# Side-chain swaps in a nanobody against an anti-sigma factor antagonist

The starting design is a 124-residue nanobody, modelled against an anti-sigma factor antagonist from Planctomycetia.

Target sequence: MTNTKRIDVSESASVTVVRFKDSKIIDPESIQELGAELFDLIEQDDRKKLVLNFSDIEFLSSAALGKLITFDKKAKRAGSRLILTNISPEIFQVFAITNLDKLFEIKDTEADGLAVL

Starting nanobody: QVQLVESGGGLVQAGGSLRLSCAASRRLPSVLIWAWFRQAPGKEREFVAKIIELIGETTYGDSVKGRFTISRDKGKNTVYLQMDSLKPEDTAVYYCAAVEAIMSPGRYYLEDYWGQGTQVTVSS

This is the structural model for those sequences.
């Protein structure tokens, strides 16, 4: 539970579950705020088990994707495990063409992500 | 409409080098990959190289690995192909390609852009 602009944070079975407040994250200020909020989960809050649920996302810009890459790097360096879930077929095309489906650990649903953490 | 324009092709002797350039008519702020393909007479189009814009990771076709290098000006509209140790079998029309994520009303999709090609001829 945090008072954040871009993400909703909850806990399920000792796992930090993140939802996005915006369906489209396009402008530079929103992308910077998103990055900062995600990075704090690792750097300030030391969360070790995280699920990022993409159910609410309709569009993911290349800049926002860059923030996700940095987030994953920070998580790995801190010994945290990050799983992405509920990615629509349209958005998954972006992951597939950029080989980011090999970088990230991805599960179909939030329940699937929770089951392996 | 985005136009990709290749340049730098020509005639070169075997063992020589060429550097191809490809410029987009505008910046592609949502570009995901840049790629080079080639097509020799009577053959199907062959993958040559790609670079992932965000992370700079490169991939090469087996026939050019170790001899060709793809690069780009990060955040700009230009991609390059350095071709070293050229062989007669590298003779082809070389095409630049890019893929951009496009948002349109009711849809989010990937858009492919292709150049018209530049001829590379390697003489023995």
């Amino acid at each position: 539970m945090t008072n954040t602009k871009r993400i909703d944070v909850s806990e399920s079975a000792s796992v930090t579950v993140v939802r996005f407040k915006d369906s489209k994250i396009i402008d530079p200020e929103s992308i910077q705020e998103l990055g900062a909020e995600l990075f704090d989960l690792i750097e300030q809050d030391d969360r070790k088990k995280l699920v990022l649920n993409f159910s609410d996302i309709e569009f993911l810009s290349s800049a926002a994707l860059g923030k996700l890459i940095t987030f994953d790097k920070k998580a790995k360096r801190a010994g945290s495990r990050l799983i992405l879930t509920n990615i629509s077929p349209e958005i998954f095309q972006v992951f597939a063409i950029t080989n980011l489906d090999k970088l990230f650990e991805i599960k179909d649903t939030e329940a699937d992500g929770l089951a392996v953490l | 409409q985005v136009q990709l324009v290749e340049s730098g092709g020509g005639l070169v002797q075997a063992g020589g080098s060429l550097r191809l350039s490809c410029a987009a008519s505008r910046r592609l702020p949502s570009v995901l990959i840049w790629a080079w393909f080639r097509q020799a007479p009577g053959k199907e189009r062959e993958f040559v190289a790609k670079i992932i814009e965000l992370i700079g990771e490169t991939t090469y076709g087996d026939s050019v690995k170790g001899r060709f290098t793809i690069s780009r000006d990060k955040g700009k509209n230009t991609v390059y192909l350095q071709m070293d140790s050229l062989k007669p079998e590298d003779t082809a029309v070389y095409y630049c390609a890019a893929v951009e994520a496009i948002m349109s009303p009711g849809r989010y999709y990937l858009e492919d852009y292709w150049g018209q090609g530049t001829q590379v001829t390697v003489s023995s």

Residues are numbered sequentially along each chain, without an antibody numbering scheme. All structures and binding effects described here are computed, and none is measured.

The nanobody sits on a largely hydrophobic surface of helices and loops. In CDR1, Leu32 and Ile33 cover target Val94, Ile97 and Thr98. In CDR2, Ile52 meets target Thr98, while Leu54 lies along the helix bearing Ser62, Leu65 and Ile69. CDR3 extends from target Phe59 to Ile97. Every swap is made in the nanobody, on the running best, which is initially this design.

## 1. Leu54→Tyr and Leu110→Asn

Leu54 rests against target Ser62, Leu65 and Ile69, and Leu110 against target Gln93 and Ile97. Under the double swap, interaction is predicted to be disfavoured, and both are discarded. The variant has no reliable placement. Tyrosine may be too bulky, or asparagine too polar, for these mostly nonpolar sites.

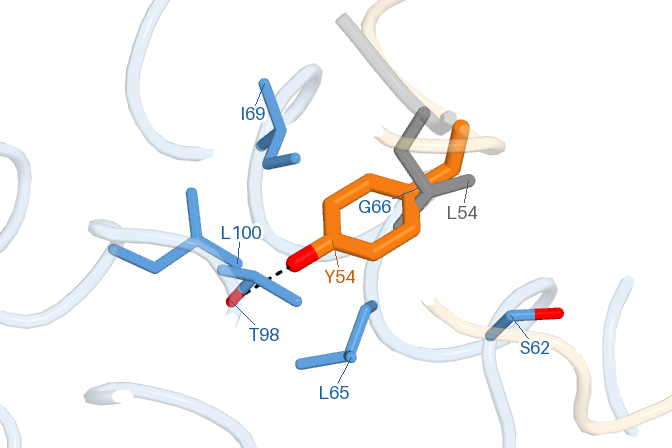
Leu54→Tyr near target Ser62, Leu65 and Ile69, with the old side chain gray, the new one orange and target residues blue. Only one of the repeated predictions is pictured each time, with dashes for its possible hydrogen bonds; the description keeps to bonds found in a majority of the models.

## 2. Lys50→Val

Lys50, in CDR2, only grazes target Ile97 and Asn99. The variant is predicted to bind less strongly than the running best, so lysine stays. Its position on the target is uncertain, and such marginal contacts do not explain the loss.

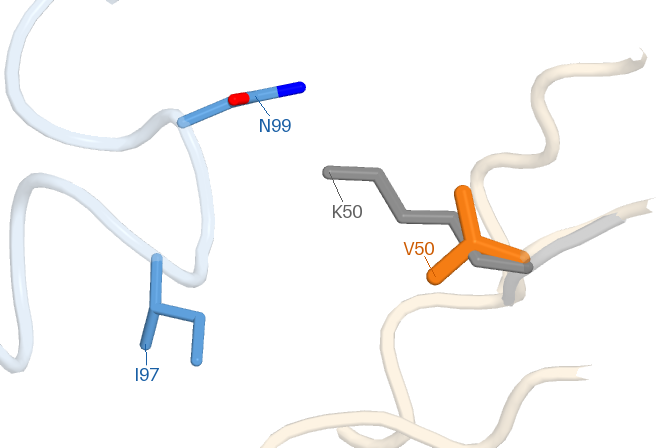
Lys50→Val, laid onto the earlier design's pose, with target Ile97 and Asn99.

## 3. Met103→Tyr and Tyr108→Ser

In CDR3, Met103 leans on target Phe59. Tyr108 contacts target Phe59, Glu90, Ile91 and Val94 and hydrogen-bonds to the Leu60 backbone. Together the swaps produce tighter modelled binding and enter the running best.

Tyr103 keeps the Phe59 contact and adds packing and a hydrogen bond with target Lys24. Ser108 makes no lasting contact, and nanobody Leu110 leaves target Gln93. A hydroxyl-bearing ring plausibly suits this mixed aromatic and charged site, although neither swap can be credited alone.

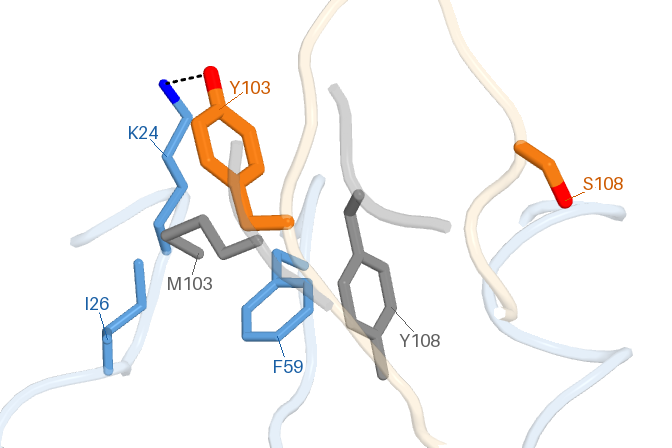
Met103→Tyr and Tyr108→Ser near target Lys24 and Phe59, with the old binder laid onto the new pose.

## 4. Ala101→Glu

Ala101, in CDR3, brushes target Phe59. The expectation is that the swap leaves binding about unchanged, and it is not kept.

Glu101 lies against target Phe59 and Val94 and hydrogen-bonds to the Leu60 backbone, while other CDR3 residues gain contacts with target Glu58 and Glu90. However, nanobody Pro29 loses its backbone hydrogen bond to target Ser62, and Leu54 leaves target Ile69. Gains and losses may cancel.

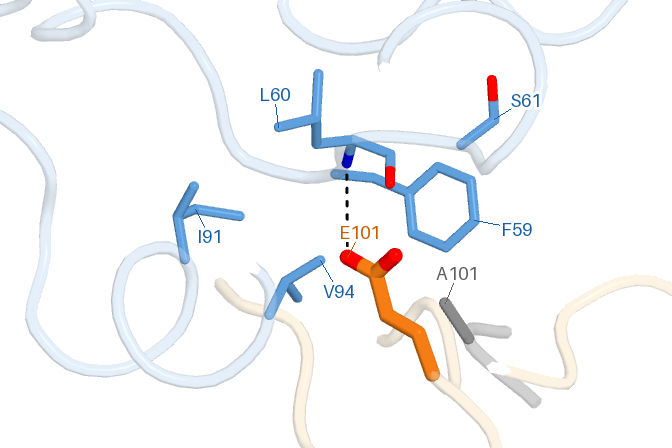
Ala101→Glu with target Phe59, Leu60 and Val94.

## 5. Ser30→Asn

Ser30, in CDR1, lightly touches target Ser61 and Ser62. With asparagine, interaction is predicted to be favoured, and the swap is carried forward.

Asn30 fits against target Phe59, Ser61 and Ser62 and hydrogen-bonds to the Ser62 backbone, as the bond from nanobody Pro29 disappears. Nanobody Ala101 also settles against target Phe59, and Ser108 bonds to the target Glu58 backbone. The longer amide probably reaches a backbone group at the start of the helix that serine cannot.

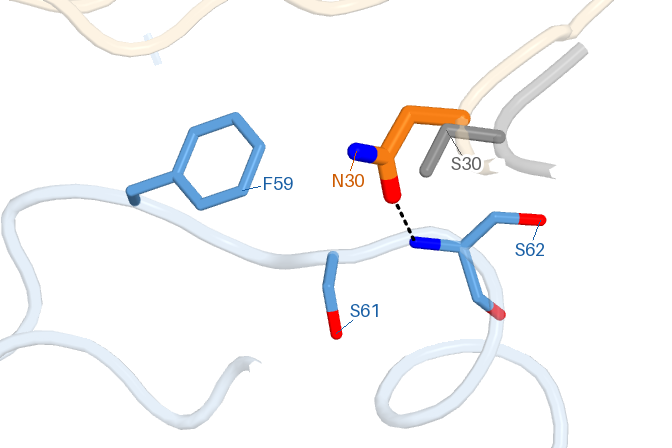
Ser30→Asn with target Phe59, Ser61 and Ser62.

## 6. Asn30→Ser and Val99→Leu

Asn30 holds the target Ser62 backbone, and Val99, in CDR3, sits against target Ile97. The variant is predicted to bind far less strongly, and neither swap is retained. No dependable pose emerges. Losing the amide is a plausible cause, but leucine may contribute.

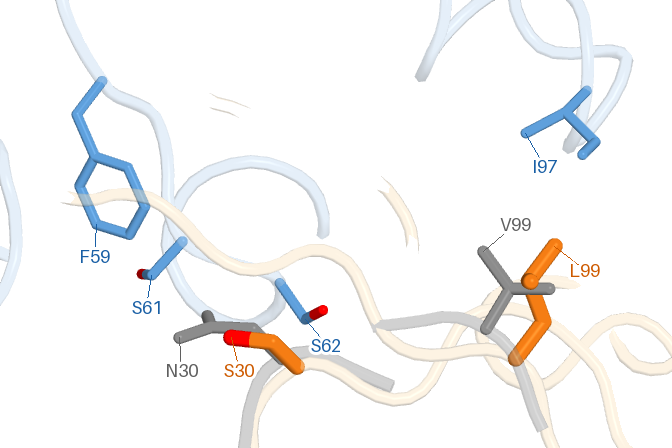
Asn30→Ser and Val99→Leu with target Phe59, Ser61, Ser62 and Ile97.

## 7. Leu32→Gly, Ile52→Thr, Leu54→Phe and Leu110→Val

Leu32 covers target Val94, Ile97 and Thr98, and Ile52 meets target Thr98. Leu54 touches target Leu65, Gly66 and Ile69, and Leu110 touches target Gln93 and Ile97. The set produces much looser modelled binding and is dropped. The nanobody cannot be placed with confidence. Three swaps remove hydrophobic bulk and the fourth adds a rigid ring, so any could disturb the fit.

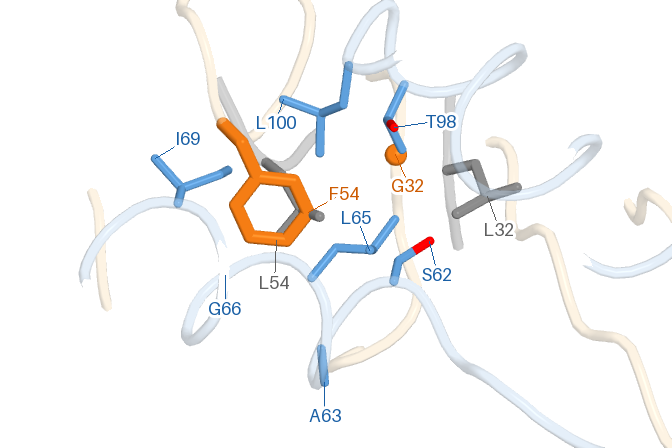
Leu32→Gly and Leu54→Phe near target Leu65, Gly66, Ile69 and Thr98.

## 8. Asn30→Leu and Val31→Leu

Asn30 bonds to the target Ser62 backbone, while neighbouring Val31 only skims Ser62. These swaps are expected to weaken binding greatly, and the running best stands. The pose is unresolved. Leucine resembles asparagine in size but cannot hydrogen-bond through its side chain, which may account for the loss.

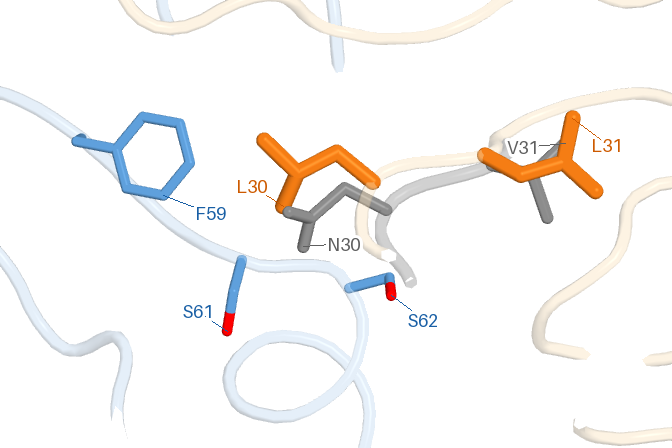
Asn30→Leu and Val31→Leu with target Phe59, Ser61 and Ser62.

## 9. Ile55→Leu and Ala101→Ser

Ile55, in CDR2, just reaches target Ile69 and Leu100, and Ala101 rests on target Phe59. Under this pair, interaction is predicted to be favoured, and both are adopted.

Leu55 now sits firmly against target Ile69, whereas Ser101 only brushes target Phe59 and Val94. Leucine branches farther from the backbone and may fit the helix better, though its effect is not isolated.

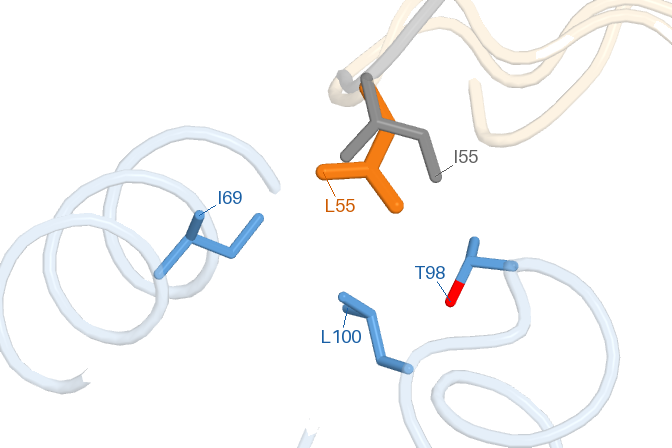
Ile55→Leu with target Ile69, Thr98 and Leu100.

## 10. Asn30→Met and Tyr103→Trp

Asn30 hydrogen-bonds to the target Ser62 backbone. Tyr103 lies against target Lys24 and Phe59, and here hydrogen-bonds to target Glu58. The variant is predicted to bind far less strongly and is set aside.

Met30 still touches target Phe59 and Ser61, and Trp103 still touches target Lys24 and Phe59, but both hydrogen bonds are gone. Packing alone seems insufficient at one or both sites.

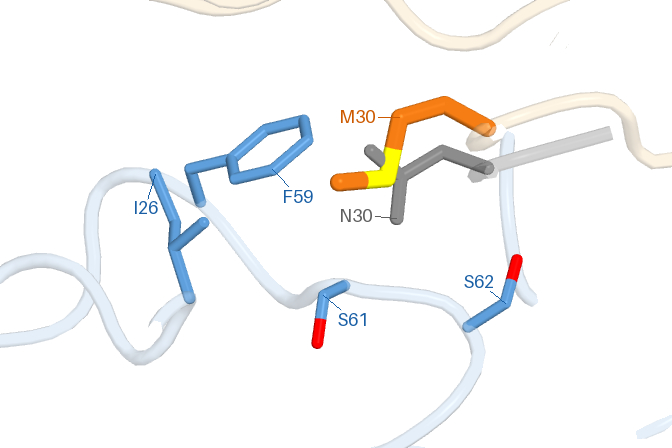
Asn30→Met with target Phe59, Ser61 and Ser62.

## 11. Glu53→Val, Val99→Leu, Ile102→Val and Asp112→Lys

Glu53 and Asp112 have no persistent target contact. Val99 meets target Ile97, and Ile102 grazes target Phe59. The combination produces tighter modelled binding, and all four are kept.

Contacts at the swapped positions are unchanged. Elsewhere, nanobody Asn30 closes on target Ser62 and nanobody Glu57 hydrogen-bonds to target Asn99, while Leu32 and Leu110 leave target Ile97. The gain may come indirectly from loop shape or reduced negative charge. Leu99 is tolerated here, which points towards Asn30→Ser as the problem in step 6.

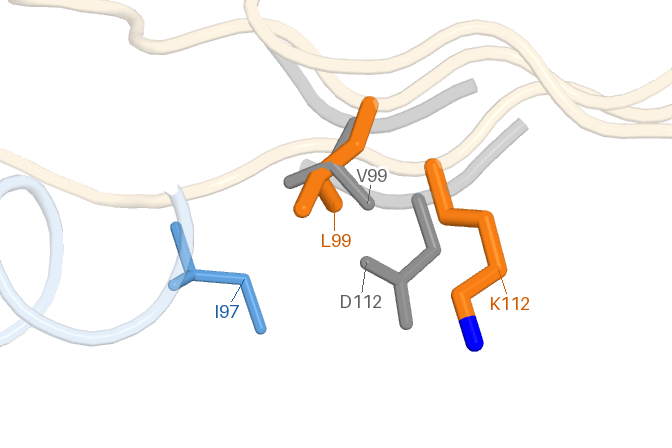
Val99→Leu and Asp112→Lys, with target Ile97.

## 12. Pro105→Gly

Pro105, in CDR3, makes no sustained contact with the target. The swap is expected to strengthen binding and joins the running best.

Gly105 makes none either, and nanobody Asn30 loses its packing against target Ser62. Contacts do not explain the gain, although glycine may let the loop relax.

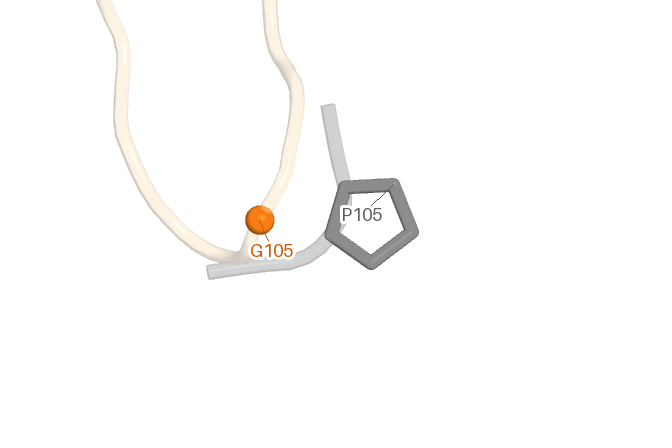
Pro105→Gly, with no target residue close enough to be drawn.

## 13. Leu55→Trp

Leu55 now nestles against target Ile69 and Leu100. With tryptophan, interaction is predicted to be disfavoured, so leucine remains.

Trp55 hydrogen-bonds to the target Thr98 backbone and contacts target Leu100 and Leu103, but gives up Ile69. The new contacts apparently do not compensate, consistent with step 9, where closer contact with Ile69 accompanies a gain.

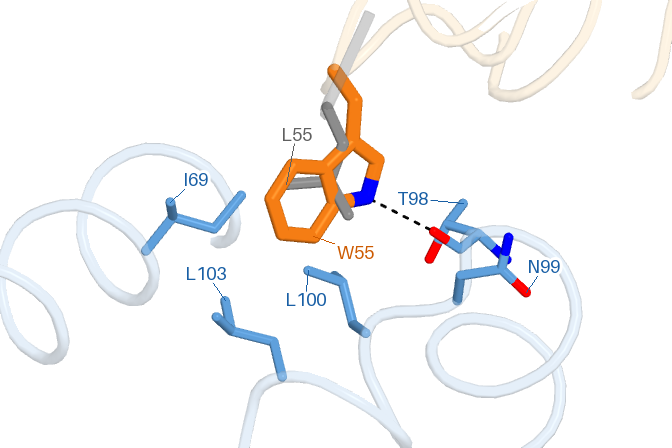
Leu55→Trp with target Ile69, Thr98, Leu100 and Leu103.

## 14. Tyr103→Pro

Tyr103 spans target Lys24, Glu58 and Phe59 and hydrogen-bonds to Glu58. The variant is predicted to bind far less strongly than the running best and is discarded.

Pro103 retains only the Phe59 contact, and a new salt bridge between nanobody Arg107 and target Glu90 does not offset the loss. Proline lacks tyrosine's reach and hydroxyl, and may also distort the loop.

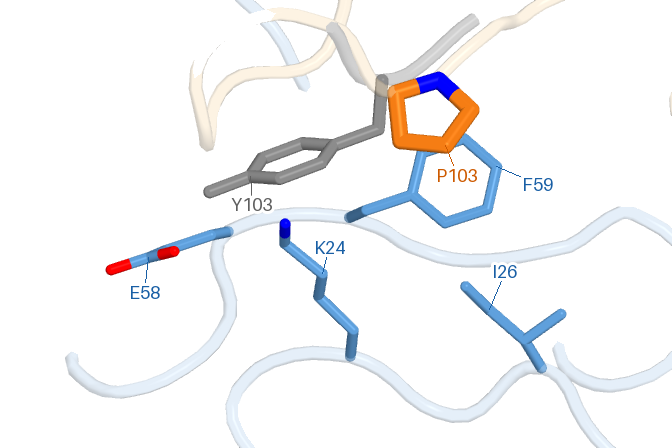
Tyr103→Pro with target Lys24, Glu58 and Phe59.

## 15. Asn30→Ile

Asn30 lies against target Phe59 and Ser61 and bonds to the Ser62 backbone. Isoleucine produces much looser modelled binding and is not kept.

Ile30 only skims target Ser61 and Ser62, although nanobody Pro29 regains its backbone bond to Ser62. This single swap supports the inference that the site needs both the reach and the polarity of asparagine.

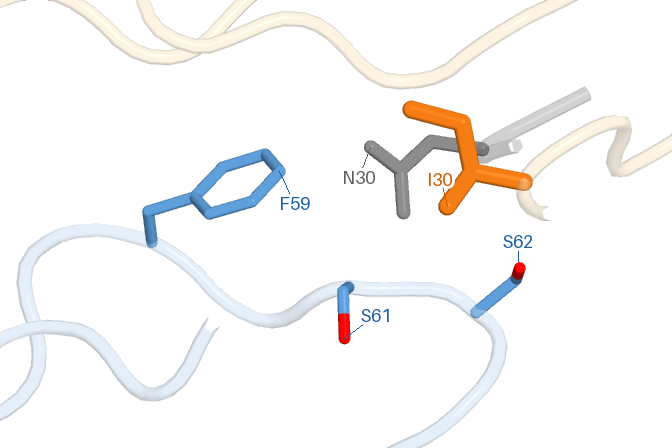
Asn30→Ile with target Phe59, Ser61 and Ser62.

## 16. Val31→Leu

Val31 makes glancing contact with target Ser62. The swap is expected to leave binding essentially unchanged, and valine stays. Leu31 is equally peripheral, suggesting that the loss in step 8 stems mainly from Asn30→Leu.

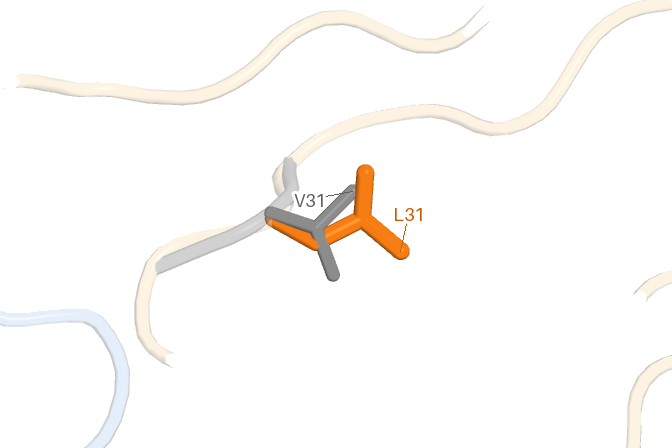
Val31→Leu, with no target residue close enough to be drawn.

## The resulting design

The overall best is the design from step 12, carrying the swaps of steps 3, 5, 9, 11 and 12. It is predicted to bind far more strongly than the start, with a confidently modelled interface.

Final nanobody: QVQLVESGGGLVQAGGSLRLSCAASRRLPNVLIWAWFRQAPGKEREFVAKIIVLLGETTYGDSVKGRFTISRDKGKNTVYLQMDSLKPEDTAVYYCAALESVYSGGRSYLEKYWGQGTQVTVSS

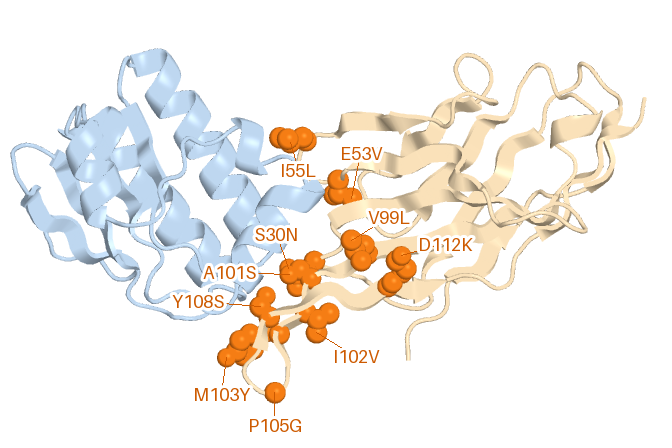
The final complex, with the target pale blue, the binder pale orange and side chains that differ from the start as orange spheres.

## What the target asks of a binder

The predictions favour a hydrophobic core flanked by specific hydrogen bonds. The clearest preferences are for nanobody Asn30, whose amide reaches the target Ser62 backbone, and Tyr103, which covers target Lys24 and Phe59 and bonds to Glu58.

In the core, they favour aliphatic side chains: Leu54 and Leu55 against target Leu65, Ile69 and Leu100, and Leu32, Ile33 and Ile52 against target Val94, Ile97 and Thr98. Of these, only position 55 is varied alone. Nanobody Glu57 and Leu110 complete the interface at target Asn99 and Gln93. Away from direct contact, Lys50 and Gly105 are preferred to the alternatives tried.

The predictions argue against hydrophobic residues at nanobody position 30, proline at 103 and tryptophan at 55. More tentatively, they disfavour aromatic rings at 54 and shrinking several core side chains at once.